The target is a DUF3293 domain-containing protein from a Verrucomicrobiaceae bacterium.

Its sequence, which may cover just one domain, is: MSHSDFQRMAGAYSKARFKDVILPAGELPDSFAVVTAWNPDGNVLSPEENELHGRDLSERLNTLGLVHFPVTGYDPASPHGEPGFGISCDSGTAISLGKEFSQIAIFVIRSGMVHLVSCGDGRDFVELRPWSEMCD

The starting binder is a 119-residue nanobody: QVQLVESGGGLVQAGGSLRLSCTASGRLSSSYYMAWFRQAPGKEREFLATVSGSDGSTYYMDSVKGRFTISRDKGKNTVYLQMDSLKPEDTAVYYCTAFRLLSPGAAYWGQGTQVTVSS

The predicted pose of the binder on its target:
Amino acid sequence: MSHSDFQRMAGAYSKARFKDVILPAGELPDSFAVVTAWNPDGNVLSPEENELHGRDLSERLNTLGLVHFPVTGYDPASPHGEPGFGISCDSGTAISLGKEFSQIAIFVIRSGMVHLVSCGDGRDFVELRPWSEMCD
Amino acid sequence: QVQLVESGGGLVQAGGSLRLSCTASGRLSSSYYMAWFRQAPGKEREFLATVSGSDGSTYYMDSVKGRFTISRDKGKNTVYLQMDSLKPEDTAVYYCTAFRLLSPGAAYWGQGTQVTVSS
């Protein structure tokens, strides 16, 4: 999917929501990324398989010493979500983590604005909506 | 593995109507959206509309809103694009795709069907 495809679909992707956020300090970081290990390469797996991938990501984040907190991305049109993490890191690190866990795209939040970012070439940085409007 | 197959393209006079179909030849999770894109000669591919496989909610680009209607057959892996009030500018190859909201770019793509609108 090309950069212009991402740009033209921003309205559709803005329907994504976030839930189950647990902030250790009670405050949202000014800059963070949301990364999941669920459904690598976009392939829908069993919850049991996905939970193993999620544990691998958590262990990876701990090994890297990255501050992180739970976040679940979900589609309000669907009964299912993808548990993941909000991660305090730069966009380059977040993209690398997304690639490592075979994610096609990740979310990057800067100054309260959610962006969709492709893990393929990292150049598809599409502005969606304010985090406050996408988070339960 | 899922394959998407479009059908229903053809030649139509301006002001006319055409209905495109796209059928998935495999199991497609209800978490997938099905969508239509088009590409006119010499232009970049253009997103048109999408429909949720879960609750059937739709989203349309302004360029086709009111003229095109996306729908799905609830018992089947088929999506439709009803195109009314067709204009020569709608001449393009129309592509069906499937994607998940949280895994953008993880799309299955059809081979496309030609729509030609004569003036």

The site combines a helical stretch of the target, from about D5 to K15, with strand residues such as Y74, E82 and A105 and the loops around G42 and D75. Residues are numbered sequentially along each chain, without an antibody numbering scheme. Every structure and binding outcome here comes from computation rather than experiment.

At the start, the nanobody's CDR1 reaches target G42 and D75, CDR2 meets target A77 and the helix, and CDR3 spans the helix and strands. Framework residues lie against target D5, R8 and M9. Each round makes one or more swaps in the template, meaning the best design so far.

In the computational model, does S29N/L102I tighten or loosen the complex with the target? It tightens it greatly, and this design becomes the template. In CDR1, S29 only grazes target V44, whereas N29 rests against it. In CDR3, I102 keeps the leucine's contacts with target G73, Y74 and E82 and adds A16. Elsewhere, binder S103 gains a hydrogen bond to target E82, while binder Y32 and A107 settle against target V44 and G42, respectively. Isoleucine's branching may fit the strand surface better, but this round alone cannot divide the credit between the swaps.

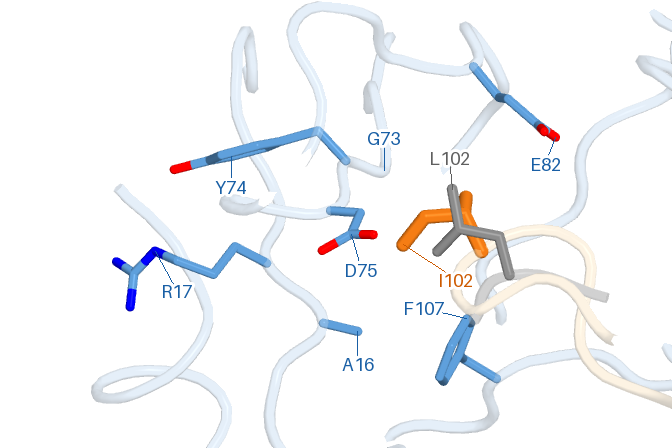
L102I is shown near target A16, G73, Y74 and E82, with the old side chain gray, the new one orange and target residues blue. The close-ups each come from a single predicted structure, whose polar contacts are dashed; some don't hold up in repeat predictions, and the text doesn't count them.

Which direction does predicted binding move with N29V? Sharply downward, so the template stays. Valine lies against target V44 just as asparagine does, while binder I102 trades target A16 for G81. These small differences do not readily explain so large a loss.

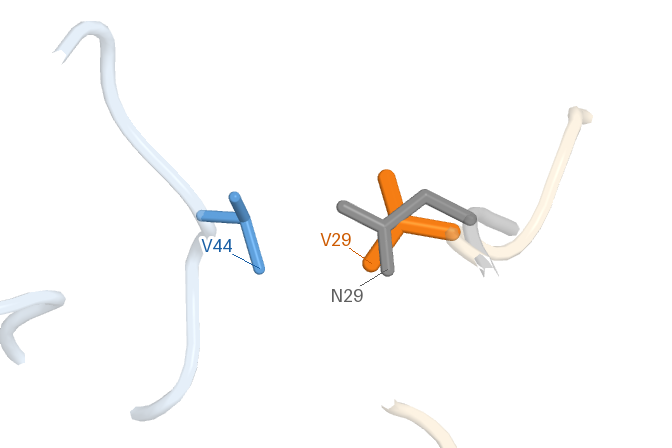
N29V is shown beside target V44.

Should you prioritize Y33D when choosing which binders to make? No, predicted binding falls steeply. In the template, this CDR1 tyrosine leans on target D75 and hydrogen-bonds to it. With aspartate, the model finds no reliable placement for the binder. A likely reason is that the swap removes the ring and its hydroxyl while bringing a negative charge toward an acidic residue.

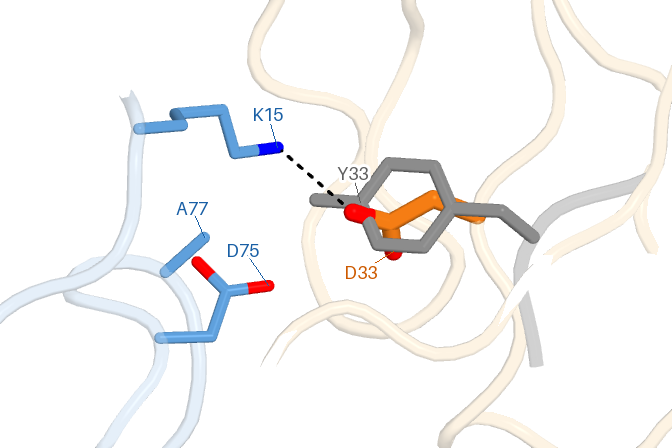
Y33D is shown with target K15, D75 and A77.

Does Y32F/L101F make the modelled complex tighter or looser? Much looser. Y32 in CDR1 normally hydrogen-bonds to the backbone of target G42 and V44, and L101 in CDR3 nestles among target Y13, K15, A16 and D75. The variant has no dependable bound structure. Phenylalanine lacks the hydroxyl used at 32 and may be too bulky at 101, so either swap could be responsible.

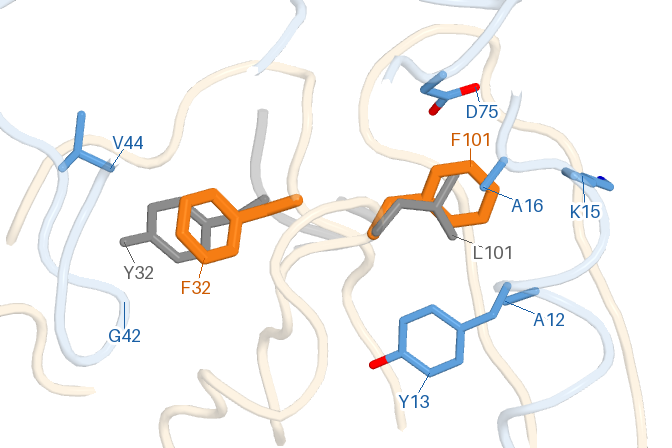
Y32F/L101F is shown with target Y13, K15, A16, G42, V44 and D75.

Where does predicted binding go with Y59D/I102H? Far downward. The template's Y59, in CDR2, covers target G11 and A12 on the helix, and its I102 sits against target A16 and the strands. How the variant would dock is uncertain. Both swaps put more polar groups where nonpolar surface makes contact, a plausible cost, though their effects cannot be separated.

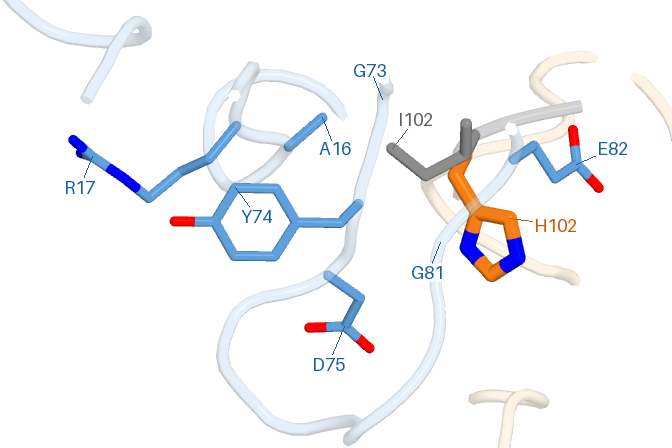
I102H is shown among target A16, G73, Y74 and E82.

Does A106P deserve priority? No, binding is predicted to fall. In the template, this CDR3 alanine touches target M1, whereas proline only brushes target Y13 and I104. Binder S103 gains a hydrogen bond to target Q103, without making up the difference. Proline may constrain the loop while offering little packing in return.

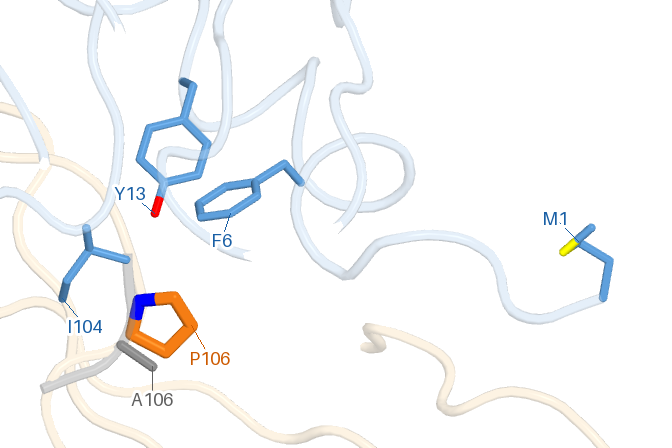
A106P is shown with target M1, F6, Y13 and I104.

In the model, does R100N tighten or loosen the complex? It loosens it. R100 in CDR3 forms a salt bridge with target E82 and lies along V44, but the shorter, neutral asparagine hardly reaches target Y13 and E82. Binder I102 and A107 also let go of target A16 and G42, although new contacts form with target M1. Losing arginine's charge and reach probably explains the decline.

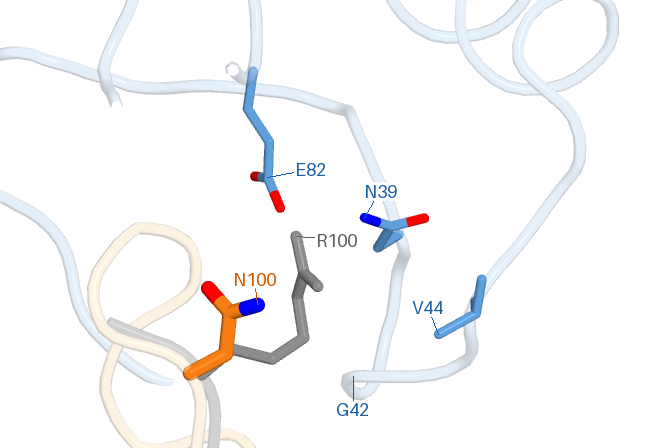
R100N is shown with target N39, G42, V44 and E82.

Which way does computed binding move with R100P? Steeply downward. The salt bridge again disappears, and proline merely skims target Y13, N39, V44 and E82. Despite some gains elsewhere, CDR1 suffers: N29 leaves target V44, Y32 loses its hydrogen bond to target G42, and Y33 stops packing against target D75. Proline's rigid backbone may spread the disturbance beyond its own loop.

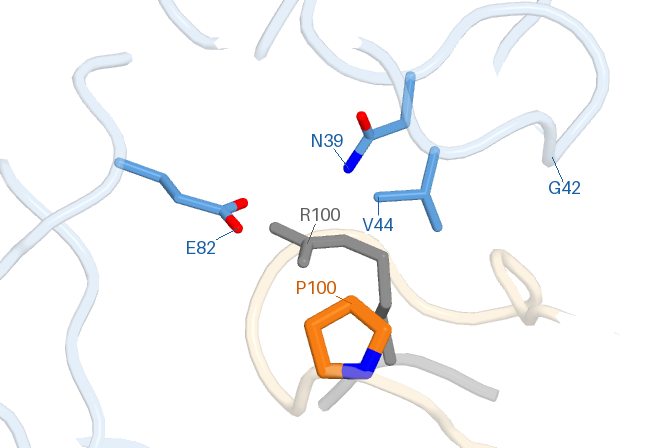
R100P is shown near target N39, G42, V44 and E82.

Is Y33V one to put forward for making? No, expected binding drops heavily, and the model cannot place the binder with any certainty. Valine is too short to match the tyrosine's reach toward target D75, and its side chain cannot hydrogen-bond. Since a neutral replacement also does badly, charge repulsion is unlikely to be the whole explanation for Y33D.

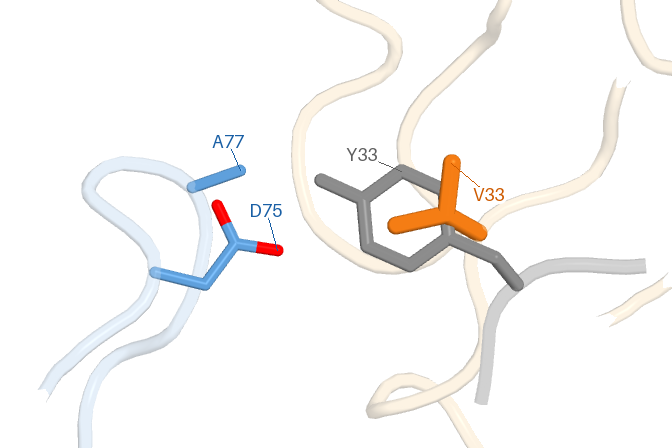
Y33V is shown beside target D75 and A77.

Does S103R tighten or loosen the predicted complex? It loosens it. This CDR3 serine hydrogen-bonds to target E82. Arginine instead reaches the backbone of target T36, F101 and S102 and lies against target Q103. Meanwhile, binder Y32 and R100 lose their packing with target V44, and binder A107 leaves target G42. The long side chain seems to gain its hydrogen bonds at the expense of the surrounding fit.

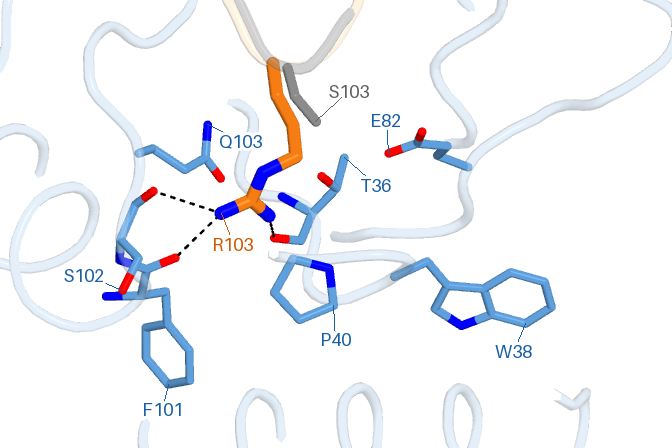
S103R is shown with target T36, E82, F101, S102 and Q103.

In which direction does Y108R send predicted binding? A long way down. Y108, at the end of CDR3, hydrogen-bonds to target N43, while arginine finds no lasting partner. Binder R100 and A107 also lose touch with target V44 and G42, which suggests that the tyrosine helps hold CDR3 against this target loop.

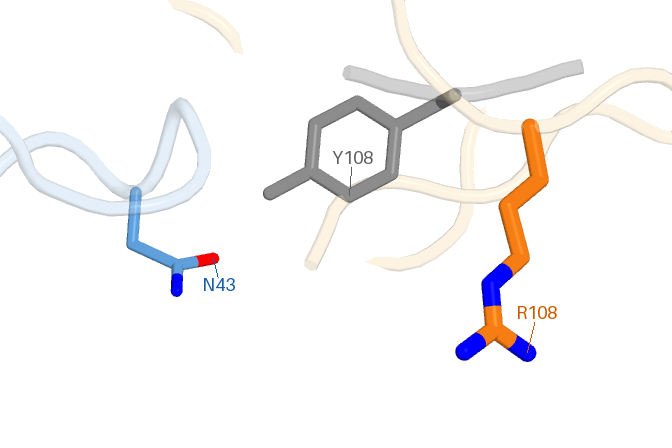
Y108R is shown beside target N43.

Should I102F be high on your list to make? No, modelled binding is far weaker. Phenylalanine keeps the isoleucine's contacts with target G73, Y74 and E82, loses A16 and adds Y13 and D75. The whole binder shifts, gaining contact near the target helix while its N29 and Y32 lose contacts at target G42 and V44. The ring is probably too large to fit with the binder in its earlier position.

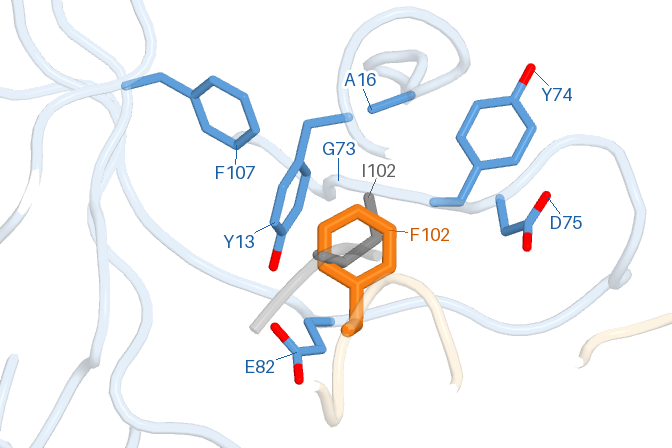
I102F is shown among target Y13, A16, G73, Y74, D75 and E82.

In the computed complex, does F99W tighten or loosen the fit? It tightens it, and W99 joins N29 and I102 in the template. The CDR3 phenylalanine rests on target M9 and Y13, and tryptophan keeps these while extending to M1 and A12. Framework F47 also picks up target A12. The broader ring appears to cover more of the helix's nonpolar face.

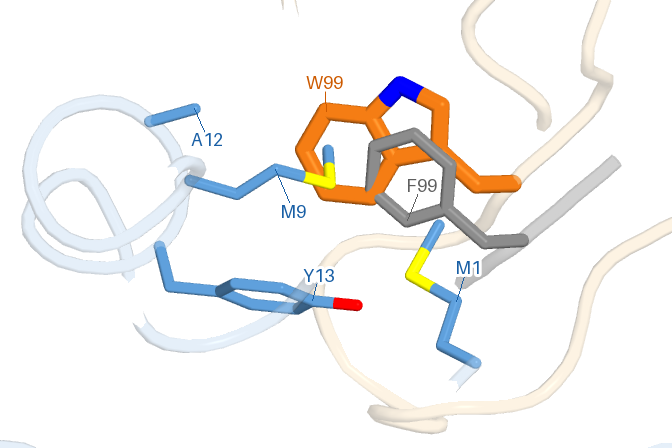
F99W is shown with target M1, M9, A12 and Y13.

Which direction does predicted binding move with N29S? Nowhere much; it stays about flat, and the template keeps N29. In this template asparagine only grazes target V44. Serine sits against it, while binder F47 loses target A12. Because restoring the original serine costs so little, L102I probably supplied the first round's gain, although W99 is now present too.

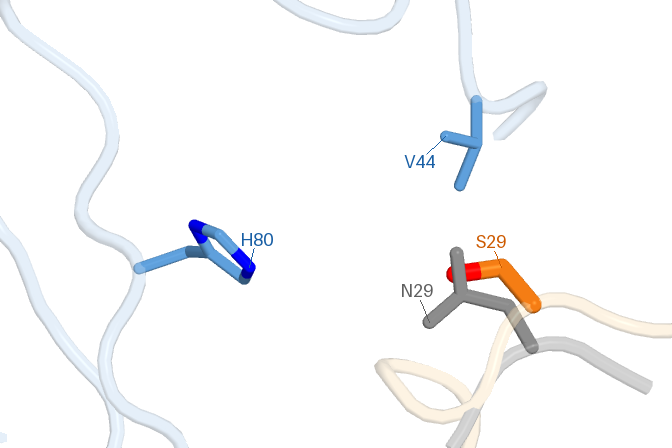
N29S is shown with target V44 and H80.

Would you prioritize Y33K/S52W? You should not, as predicted binding falls sharply and no trustworthy complex emerges. Lysine could in principle pair with target D75, but it gives up the ring and hydroxyl that Y33 uses there. In CDR2, S52 lightly touches target A77, and tryptophan may crowd that spot. The result fits the earlier losses at 33, without isolating either swap.

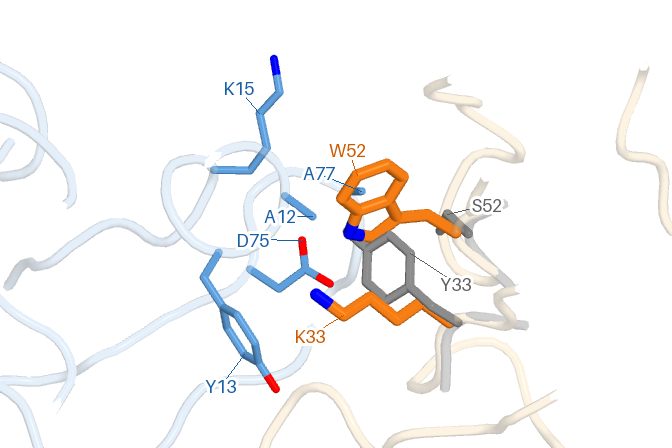
Y33K/S52W is laid onto the earlier design's pose, near target K15, D75 and A77.

Does A106I tighten or loosen the modelled complex? It tightens it, and the swap enters the template. Alanine by now makes only glancing contact with target G42 and I104, whereas isoleucine presses against F6 and M9 on the target helix. Binder P104 gains a backbone hydrogen bond with target A105, though binder W99 loses target M1. Unlike proline, isoleucine seems to reach a hydrophobic patch without unduly constraining the loop.

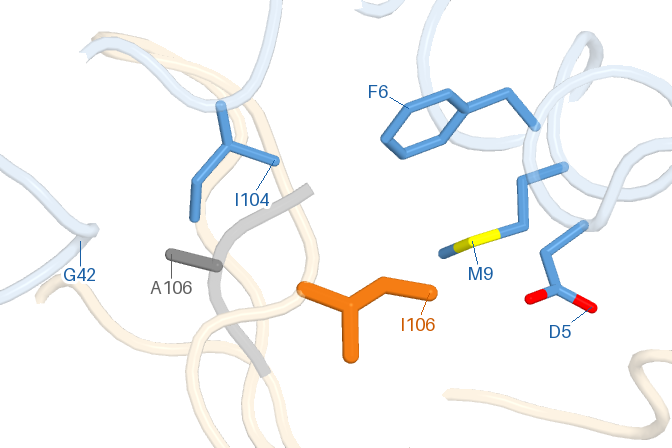
A106I is shown with target F6, M9, G42 and I104.

The best design overall carries S29N/F99W/L102I/A106I. It is predicted to bind far better than the starting nanobody, and its interface is modelled with confidence.

Its sequence is: QVQLVESGGGLVQAGGSLRLSCTASGRLNSSYYMAWFRQAPGKEREFLATVSGSDGSTYYMDSVKGRFTISRDKGKNTVYLQMDSLKPEDTAVYYCTAWRLISPGIAYWGQGTQVTVSS

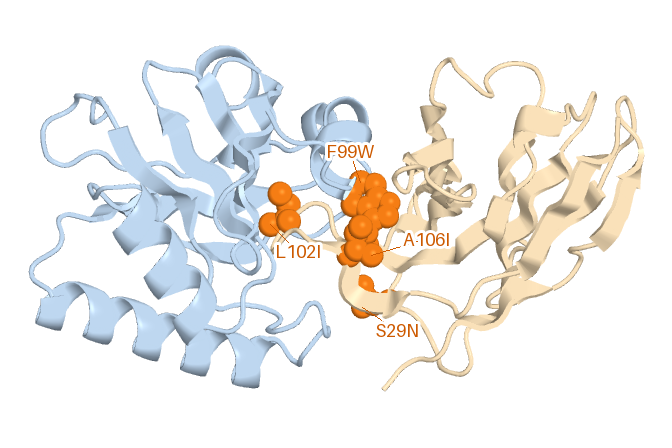
The final complex shows the target in pale blue and the binder in pale orange, with side chains that differ from the start as orange spheres.

What, then, does this target want from a binder? The predictions favor a CDR3 whose hydrophobic side chains are sized to their surroundings. Against the target helix, that means a broad aromatic ring at 99 and a branched aliphatic side chain at 106. Against the target strands it means isoleucine at 102, flanked by the retained L101 and P104.

Around that core, the predictions favor keeping the binder's polar anchors: Y33 for target D75, R100 and the small S103 for target E82, and Y108 for target N43. Binder Y32 and Y59 also look worth keeping, though, like L101, they change only in paired swaps. Binder position 29 accepts asparagine or serine. The choices to avoid are valine at 29, proline at 100 or 106, phenylalanine at 102, arginine at 103, and swaps that give up an anchoring tyrosine or the salt bridge to target E82.